# Fitting a helical minibinder to a bacterial response regulator

How do you cover a greasy patch of protein when charged side chains crowd its edges? A binder has to bury the hydrophobic surface without stranding the polar groups around it. That was the problem posed by our target, a response regulator from a bacterial two-component system.

Here is the target sequence: MKKILIVEDHMDIRKLLKMTLEFDDFEIHEAATGDAGWALARELQPDIVLLDVMMPGTLNGLDVCRRIKSDPGMRHTKVVMLTARVQSDDRAAGFVAGADDYLMKPFSTLQVLETIYRMEAAS

And here is the starting 66-residue minibinder: SIILGFFIFMKYLKKFLYDFLTKNFPLSEEEVSSIIFDIQIEVLLAFKRFDRKNGIAIDNDSDDDD

Backbone model:
């Protein structure tokens, strides 16, 4: 069973993602901050992380992505960044941070599933 | 399958709502995204209630296993 970690501060977005992924057999974990997301990523060593770029607190999504991609215990982990349309510079920064793919808000449930299946096929 | 058809519908729903909201209202991109996520949640909730009552998800996995 693949482990998916959702790191997103907006509860409605987390709810949509969880409800979408519940149509398949995934072990779903959630964090509402970058700090909690990083702590859970280290504990779980997830297969896929859905990671919002802009989060309040000490660690933003780019910080978390860099940490995951620099951790030798998480070489298998795929990181999909969730970006806002007006944050086009964040996509370039996410590329530098090592993100594997991007979803631009607002995304559809189908876009989420297609992205997850691409990440599974690549692993 | 009915599940795949539902998700294809959700893609077109998102596209329609984006075009409709941006063309007809002076909304920011953040406001448009928030409205679209909220509507998608409500449609998913309704579909999950319908699916639970009618067993539609049974057809989603494998037609031949059961």
């Amino acid at each position: 069973m693949k482990k998916i970690l959702i790191v997103e501060d907006h509860m409605d977005i987390r709810k949509l993602l969880k409800m979408t992924l519940e149509f398949d057999d995934f072990e779903i974990h959630e964090a509402a901050t970058g700090d909690a997301g990083w702590a859970l990523a280290r504990e779980l060593q997830p297969d896929i992380v859905l990671l919002d770029v802009m989060m309040p607190g000490t660690l933003n999504g780019l910080d978390v992505c860099r940490r995951i991609k620099s951790d030798p215990g998480m070489r298998h982990t795929k990181v999909v960044m969730l970006t806002a349309r007006v944050q086009s510079d964040d996509r370039a920064a996410g590329f530098v941070a090592g993100a594997d793919d991007y979803l631009m808000k607002p995304f559809s449930t189908l876009q989420v599933l297609e992205t997850i299946y691409r990440m599974e096929a690549a692993s | 399958s009915i599940i795949l058809g539902f998700f294809i519908f959700m893609k077109y729903l998102k596209k329609f709502l984006y075009d409709f909201l941006t063309k007809n209202f002076p909304l920011s991109e953040e406001e448009v995204s928030s409205i679209i996520f909220d509507i998608q949640i409500e449609v998913l909730l309704a579909f999950k209630r319908f699916d639970r009552k009618n067993g539609i998800a049974i057809d989603n996995d494998s037609d031949d296993d059961d």

The binder's second helix lay along target Leu16, Met19 and Phe23 and reached the loop around Pro106. Its first helix covered the target stretch from Pro106 to Leu113.

Keep in mind that every structure and effect I describe is a model's prediction, plausible but never checked by experiment. Each mutant was compared with the baseline, meaning the best design up to that point.

## Ile41→Met

Let's begin in the second helix with Ile41→Met, whose predicted effect was strongly negative. Isoleucine had rested against target Asp12, Lys15 and Leu16, whereas the mutant could not be placed reliably. Perhaps a flexible, unbranched side chain supported this spot poorly. The baseline stayed.

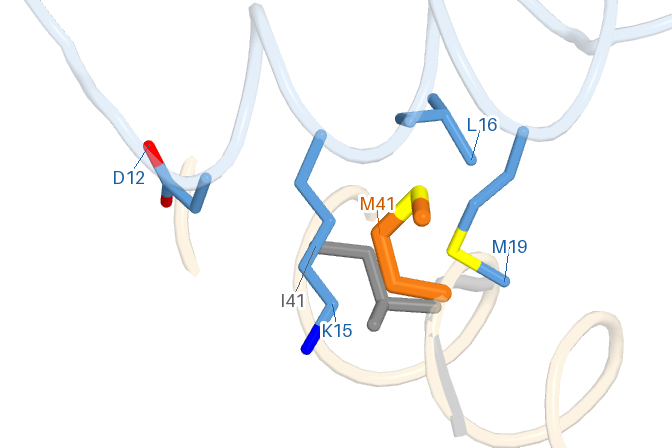
Ile41→Met laid onto the earlier pose, with the old side chain gray, the new one orange, and target Asp12, Lys15, Leu16 and Met19 blue. Each close-up shows one of several predicted models, with close polar atoms joined by dashes; the text follows the consensus of the predictions, so the two can differ.

## Gln40→Arg

Next door, Gln40→Arg was expected to hurt and was not kept. Glutamine had touched target Leu16 and hydrogen-bonded to the backbone of Phe107. Arginine gave no dependable pose, possibly because a long, charged group could not replace an amide so close to the target backbone.

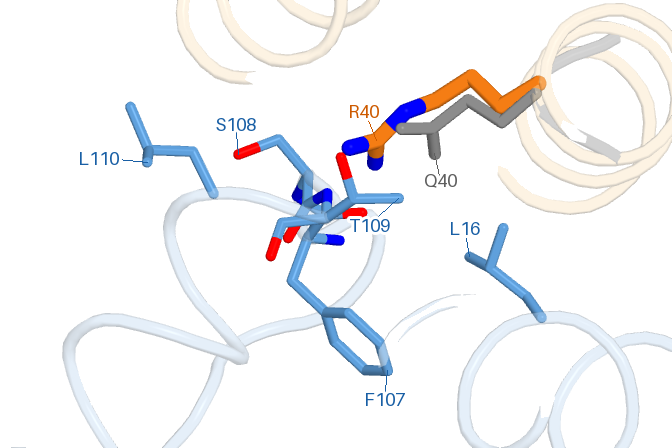
Gln40→Arg laid onto the earlier pose, near target Leu16, Phe107 and Thr109.

## Leu45→Val

Farther along the helix, Leu45→Val had a positive predicted effect and became the baseline. Both side chains leaned on target Met19, while distant binder Glu29 gained a salt bridge to target Arg85. The smaller residue may have let the helix settle differently.

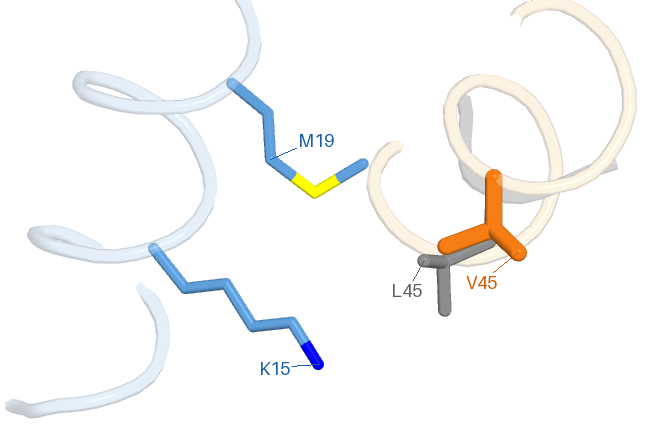
Leu45→Val beside target Lys15 and Met19.

## Ser33→Thr

For Ser33→Thr, early in the second helix, the predicted effect was essentially neutral. Either residue sat against target Pro106, so the extra methyl group apparently added little. Serine stayed.

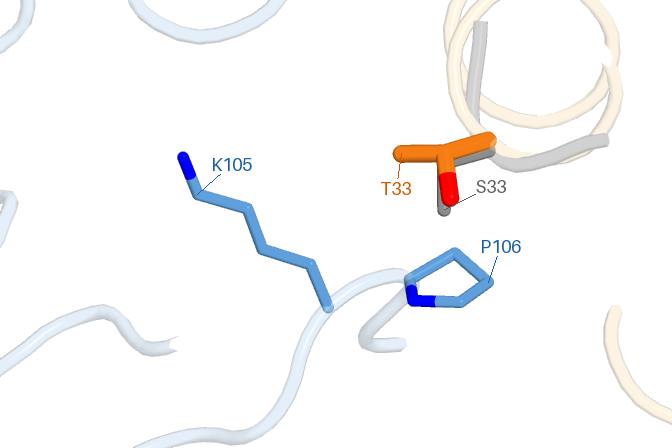
Ser33→Thr beside target Lys105 and Pro106.

## Lys48→Met

Lys48→Met, late in that helix, was expected to hurt badly. Lysine had laid its carbon chain across target Met19 and Phe23, hydrogen-bonded to the Met19 backbone and formed a salt bridge with Glu22. Methionine can imitate only the greasy part, which may explain why no convincing pose emerged. Lysine was retained.

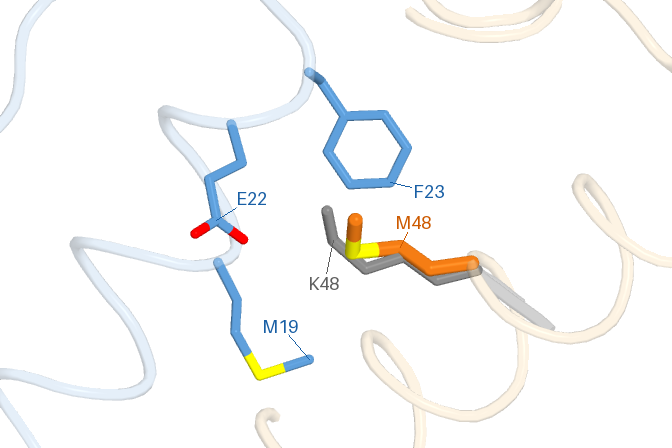
Lys48→Met laid onto the earlier pose, near target Met19, Glu22 and Phe23.

## Met10→Asn

In the first helix, Met10→Asn had a strongly negative predicted effect and was dropped. Methionine had only grazed target Ser108 and Thr109, so its contacts hardly explain why the mutant's placement became uncertain. Asparagine is a poor helix former and may have unsettled the binder itself.

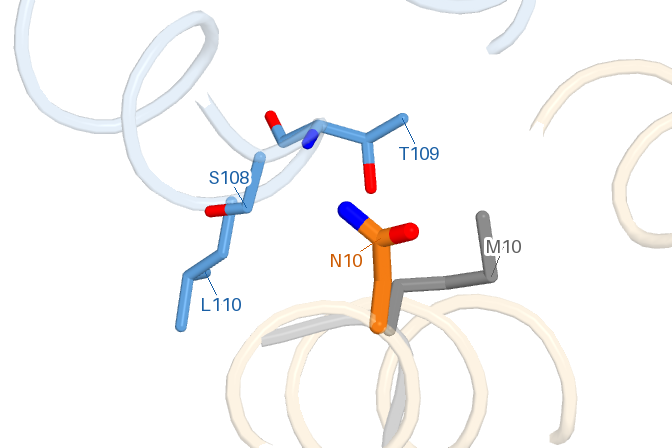
Met10→Asn laid onto the earlier pose, near target Ser108, Thr109 and Leu110.

## Asp38→Lys

Asp38→Lys reversed a charge on the second helix and was expected to help. The aspartate had sat close to target Asp12, negative against negative, whereas lysine rested on that residue. Relief of repulsion is the likely explanation, and the change was carried forward.

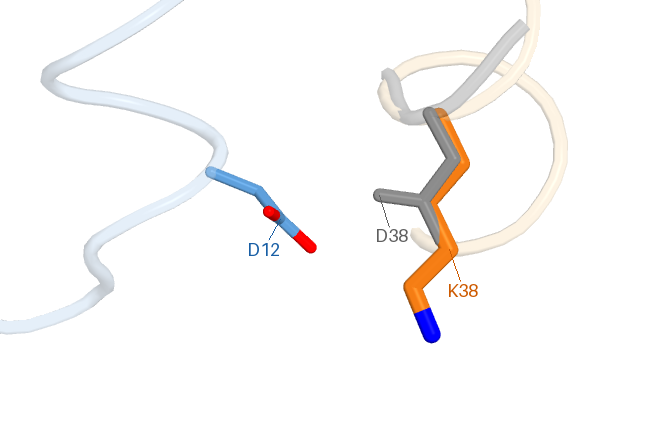
Asp38→Lys beside target Asp12.

## Lys48→Tyr

Back at binder position 48, the predicted effect of Lys48→Tyr was strongly negative. The mutant had no trustworthy pose. Tyrosine offers bulk and a hydrogen-bonding group, but like methionine it has no charge to pair with target Glu22. That shared lack suggests the charge mattered, and lysine stayed.

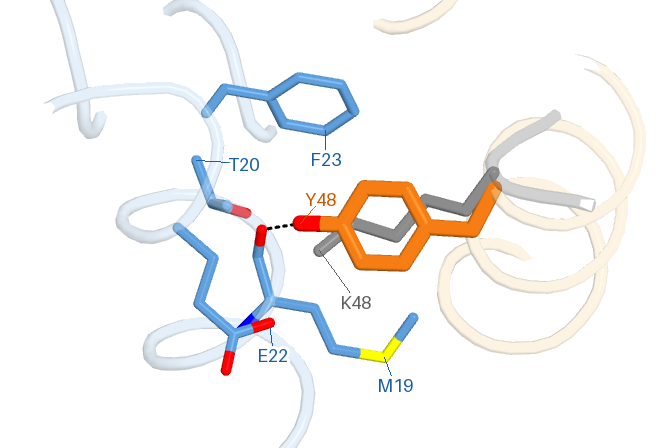
Lys48→Tyr near target Met19, Thr20, Glu22 and Phe23.

## Phe47→Ile

One residue earlier, Phe47→Ile was expected to hurt a great deal. The ring had lain against target Phe23, while isoleucine made no lasting contact with the target. Hydrophobicity seemed insufficient without the ring's reach and flat face, and the baseline was unchanged.

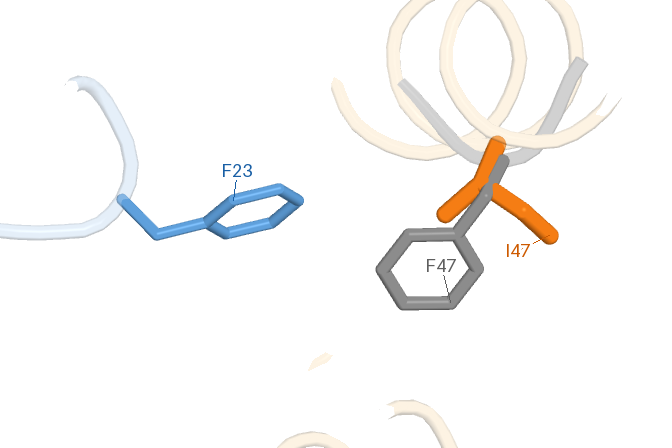
Phe47→Ile beside target Phe23.

## Ile41→Leu

With Ile41→Leu, the predicted effect was positive, giving a new baseline. Leucine met the same target residues as isoleucine: Asp12, Lys15 and Leu16. Meanwhile, binder Leu44 gained packing against target Leu16, and binder Tyr18 lost its packing against target Arg85. Recall methionine here: side chains of similar size fared very differently, which points to shape.

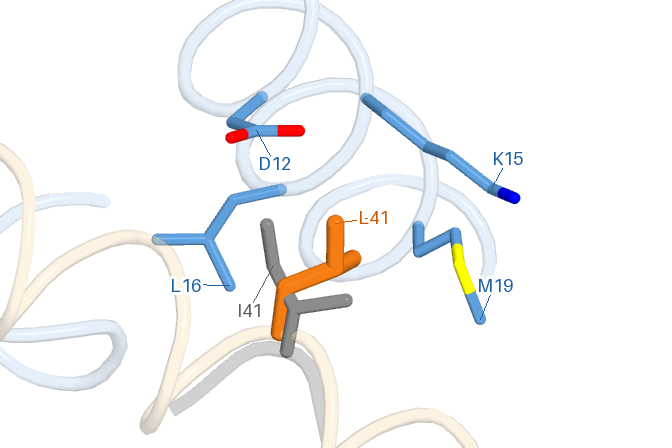
Ile41→Leu among target Asp12, Lys15, Leu16 and Met19.

## Asp59→Pro

Out in the binder's tail, Asp59→Pro had a strongly negative predicted effect and was set aside. Aspartate had no regular partner on the target. Proline brushed target Ile13 and Leu16, and the pose shifted, perhaps because the stiffer backbone redirected the tail.

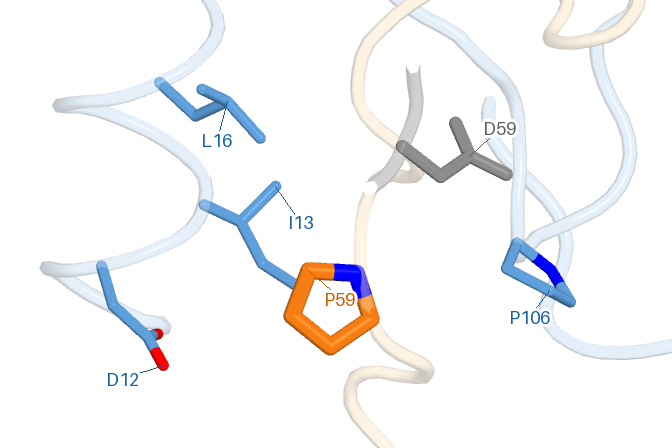
Asp59→Pro with the old binder laid onto the new pose, near target Asp12, Ile13, Leu16 and Pro106.

## Gln40→Ser

Gln40→Ser was expected to hurt severely. The binder adopted a different pose, with serine against target Tyr117 instead of glutamine's partners, Leu16 and Phe107. Serine was probably too short to reach the target backbone as glutamine had. The baseline kept glutamine.

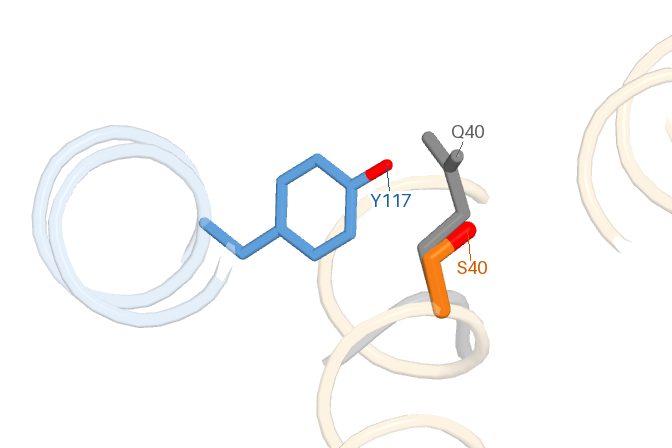
Gln40→Ser with the old binder laid onto the new pose, beside target Tyr117.

## Glu42→Lys

The predicted effect of Glu42→Lys, also on the second helix, was negative, and glutamate stayed. Neither residue held a steady contact with the target, yet the pose changed. The contacts do not explain this one.

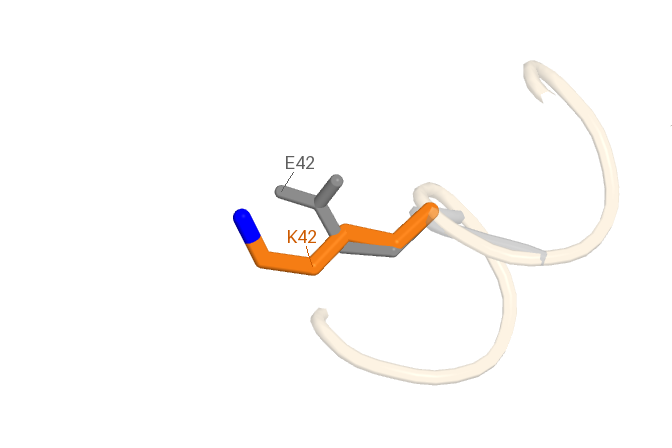
Glu42→Lys with the old binder laid onto the new pose and no target residue close enough to draw.

## Lys11→Asp

On the first helix, Lys11→Asp was expected to help, and it joined the baseline. Lysine had simply leaned on target Leu110. Aspartate kept that contact and also touched and hydrogen-bonded to target Ser108, while binder Lys14 gained a hydrogen bond to target Gln111. A short, negative side chain plausibly suited this spot at the start of a target helix.

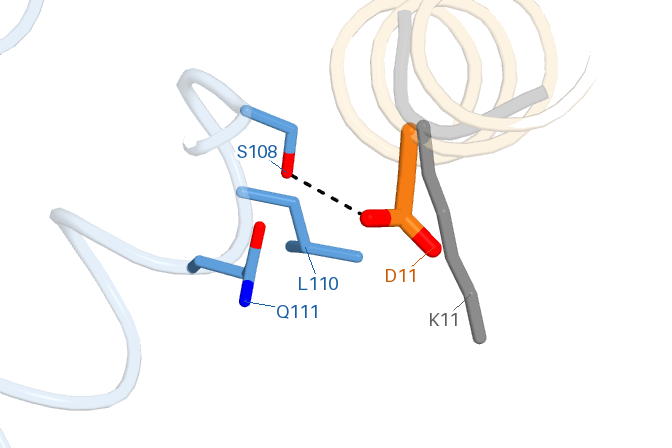
Lys11→Asp near target Ser108, Leu110 and Gln111.

## Phe7→Ile, Ile36→Val, Lys38→Arg and Phe47→Leu

This mutant combined Phe7→Ile, Ile36→Val, Lys38→Arg and Phe47→Leu, with a negative predicted effect. Binder Ile7 still reached target Leu110 and Leu113 but gave up Thr20, Phe23 and Thr109. Binder Leu47 also let go of target Phe23, and binder Gln40 lost a hydrogen bond to the target's Thr109 backbone.

On the other hand, binder Val36 stayed on target Pro106, binder Arg38 formed a salt bridge with target Asp12, and binder Met10 gained contact with target Thr109. Losing the rings may have outweighed these gains, though no single change can be blamed. None was kept.

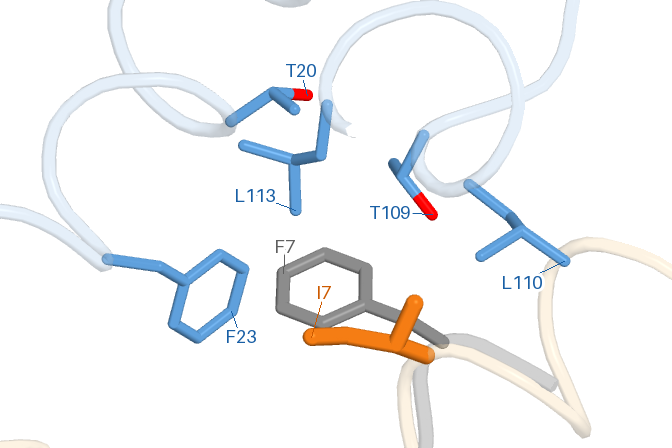
Phe7→Ile near target Thr20, Phe23, Thr109, Leu110 and Leu113.

## Lys14→Val, Val45→Lys, Asp51→Leu and Asp59→Pro

Together, Lys14→Val, Val45→Lys, Asp51→Leu and Asp59→Pro were expected to help, and all were carried forward. On the first helix, Val14 kept only target Ser108, giving up lysine's other packing and its hydrogen bonds to target Pro106 and Gln111. Binder Lys45 still covered target Met19, although near the like charge of Lys15.

The new contacts clustered around target Phe23. Binder Leu51 and Pro59 both reached it, where the aspartates had made no stable contact, and Pro59 also touched target Asp24. In the tail, Ile58 joined them, and Asn60 made a backbone-to-backbone hydrogen bond with target Glu22.

Remember that Asp59→Pro alone had been strongly negative on an earlier baseline. Its effect apparently depended on its surroundings, and the credit here belongs to the group.

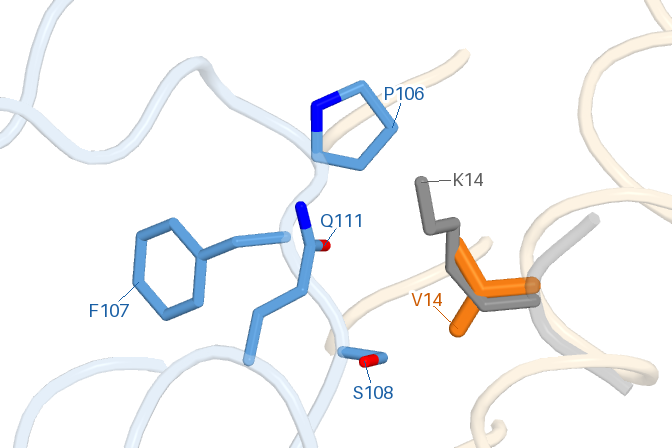
Lys14→Val near target Pro106, Phe107, Ser108 and Gln111.

## Leu44→Trp

In the second helix, Leu44→Trp had a negative predicted effect. Leucine had nestled among target Leu16, Met19 and Phe23. Tryptophan traded Met19 for packing and a hydrogen bond with target Thr109. Despite some gains elsewhere, binder Leu41 lost target Leu16 and binder Phe47 lost target Phe23, suggesting that the large ring displaced its neighbours. Leucine stayed.

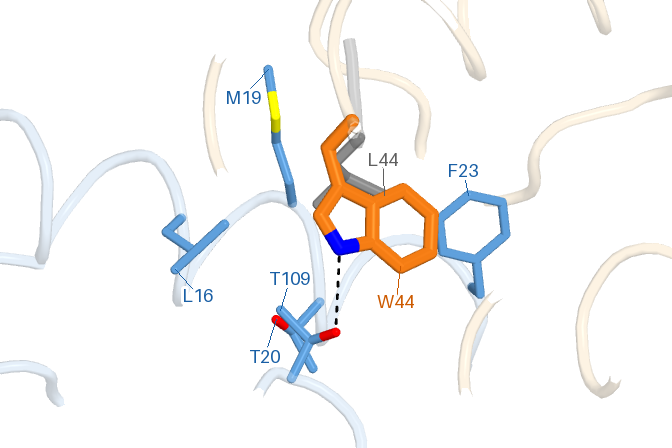
Leu44→Trp among target Leu16, Met19, Thr20, Phe23 and Thr109.

## Glu29→His, Phe37→Ser, Gln40→Ser and Leu44→Phe

The second-helix combination of Glu29→His, Phe37→Ser, Gln40→Ser and Leu44→Phe was expected to hurt greatly and was not adopted. Binder His29 exchanged the salt bridge with target Arg85 for hydrogen bonds to the backbone of target Ala84 and Lys105. Binder Phe37 had spanned target Ile13, Leu16, Lys105, Pro106 and Phe107, whereas serine merely skimmed Ile13 and Leu16.

Binder Ser40 lacked glutamine's bonds to the target backbone, while binder Phe44 added target Thr20 and Thr109. The serines probably hollowed out the interface, but only Gln40→Ser had been examined alone.

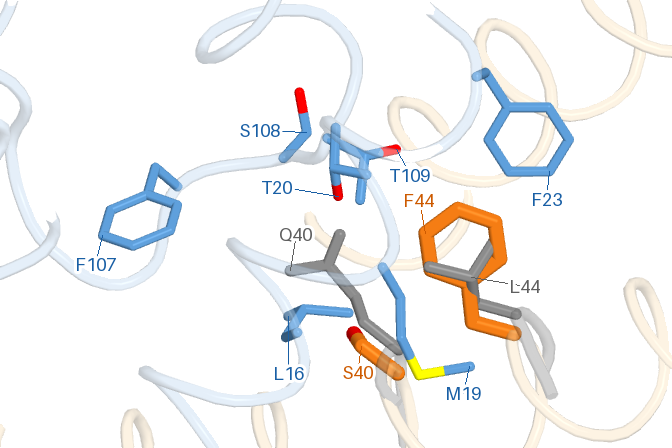
Leu44→Phe and Gln40→Ser near target Leu16, Met19, Phe23, Phe107 and Thr109.

## The resulting design and what the target wants

The best design overall carried Lys11→Asp, Lys14→Val, Asp38→Lys, Ile41→Leu, Leu45→Lys, Asp51→Leu and Asp59→Pro. Relative to the start, their combined predicted effect was strongly positive, and the interface was modelled with confidence.

Here is its sequence: SIILGFFIFMDYLVKFLYDFLTKNFPLSEEEVSSIIFKIQLEVLKAFKRFLRKNGIAIPNDSDDDD

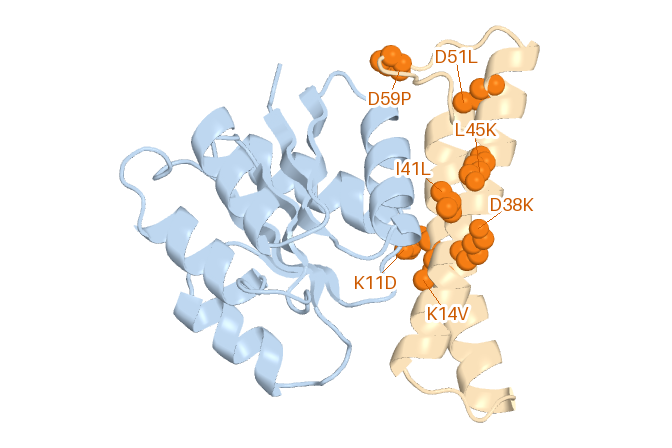
The final complex, with the target pale blue, the binder pale orange and side chains that differ from the start as orange spheres.

So what should you take away? The predictions favored a closely fitted hydrophobic core: binder Phe37 between target Leu16 and the Pro106 loop, leucines at binder positions 41 and 44, and aromatic rings at 7 and 47 against target Phe23. Further cover for Phe23 from binder Leu51 and the tail was favored as part of a combination.

Around that core, they favored specific polar partners: binder Gln40 for the target backbone at Phe107 and Thr109, binder Lys48 for target Glu22, binder Asp11 for target Ser108, and lysine over aspartate at binder position 38, facing target Asp12.

They argued against methionine at binder position 41, tryptophan at 44, shrinking the rings, resizing Gln40 or removing the charge of Lys48. They also counselled care with binder Met10 and Glu42, where changes were expected to hurt even though those residues made little or no contact with the target.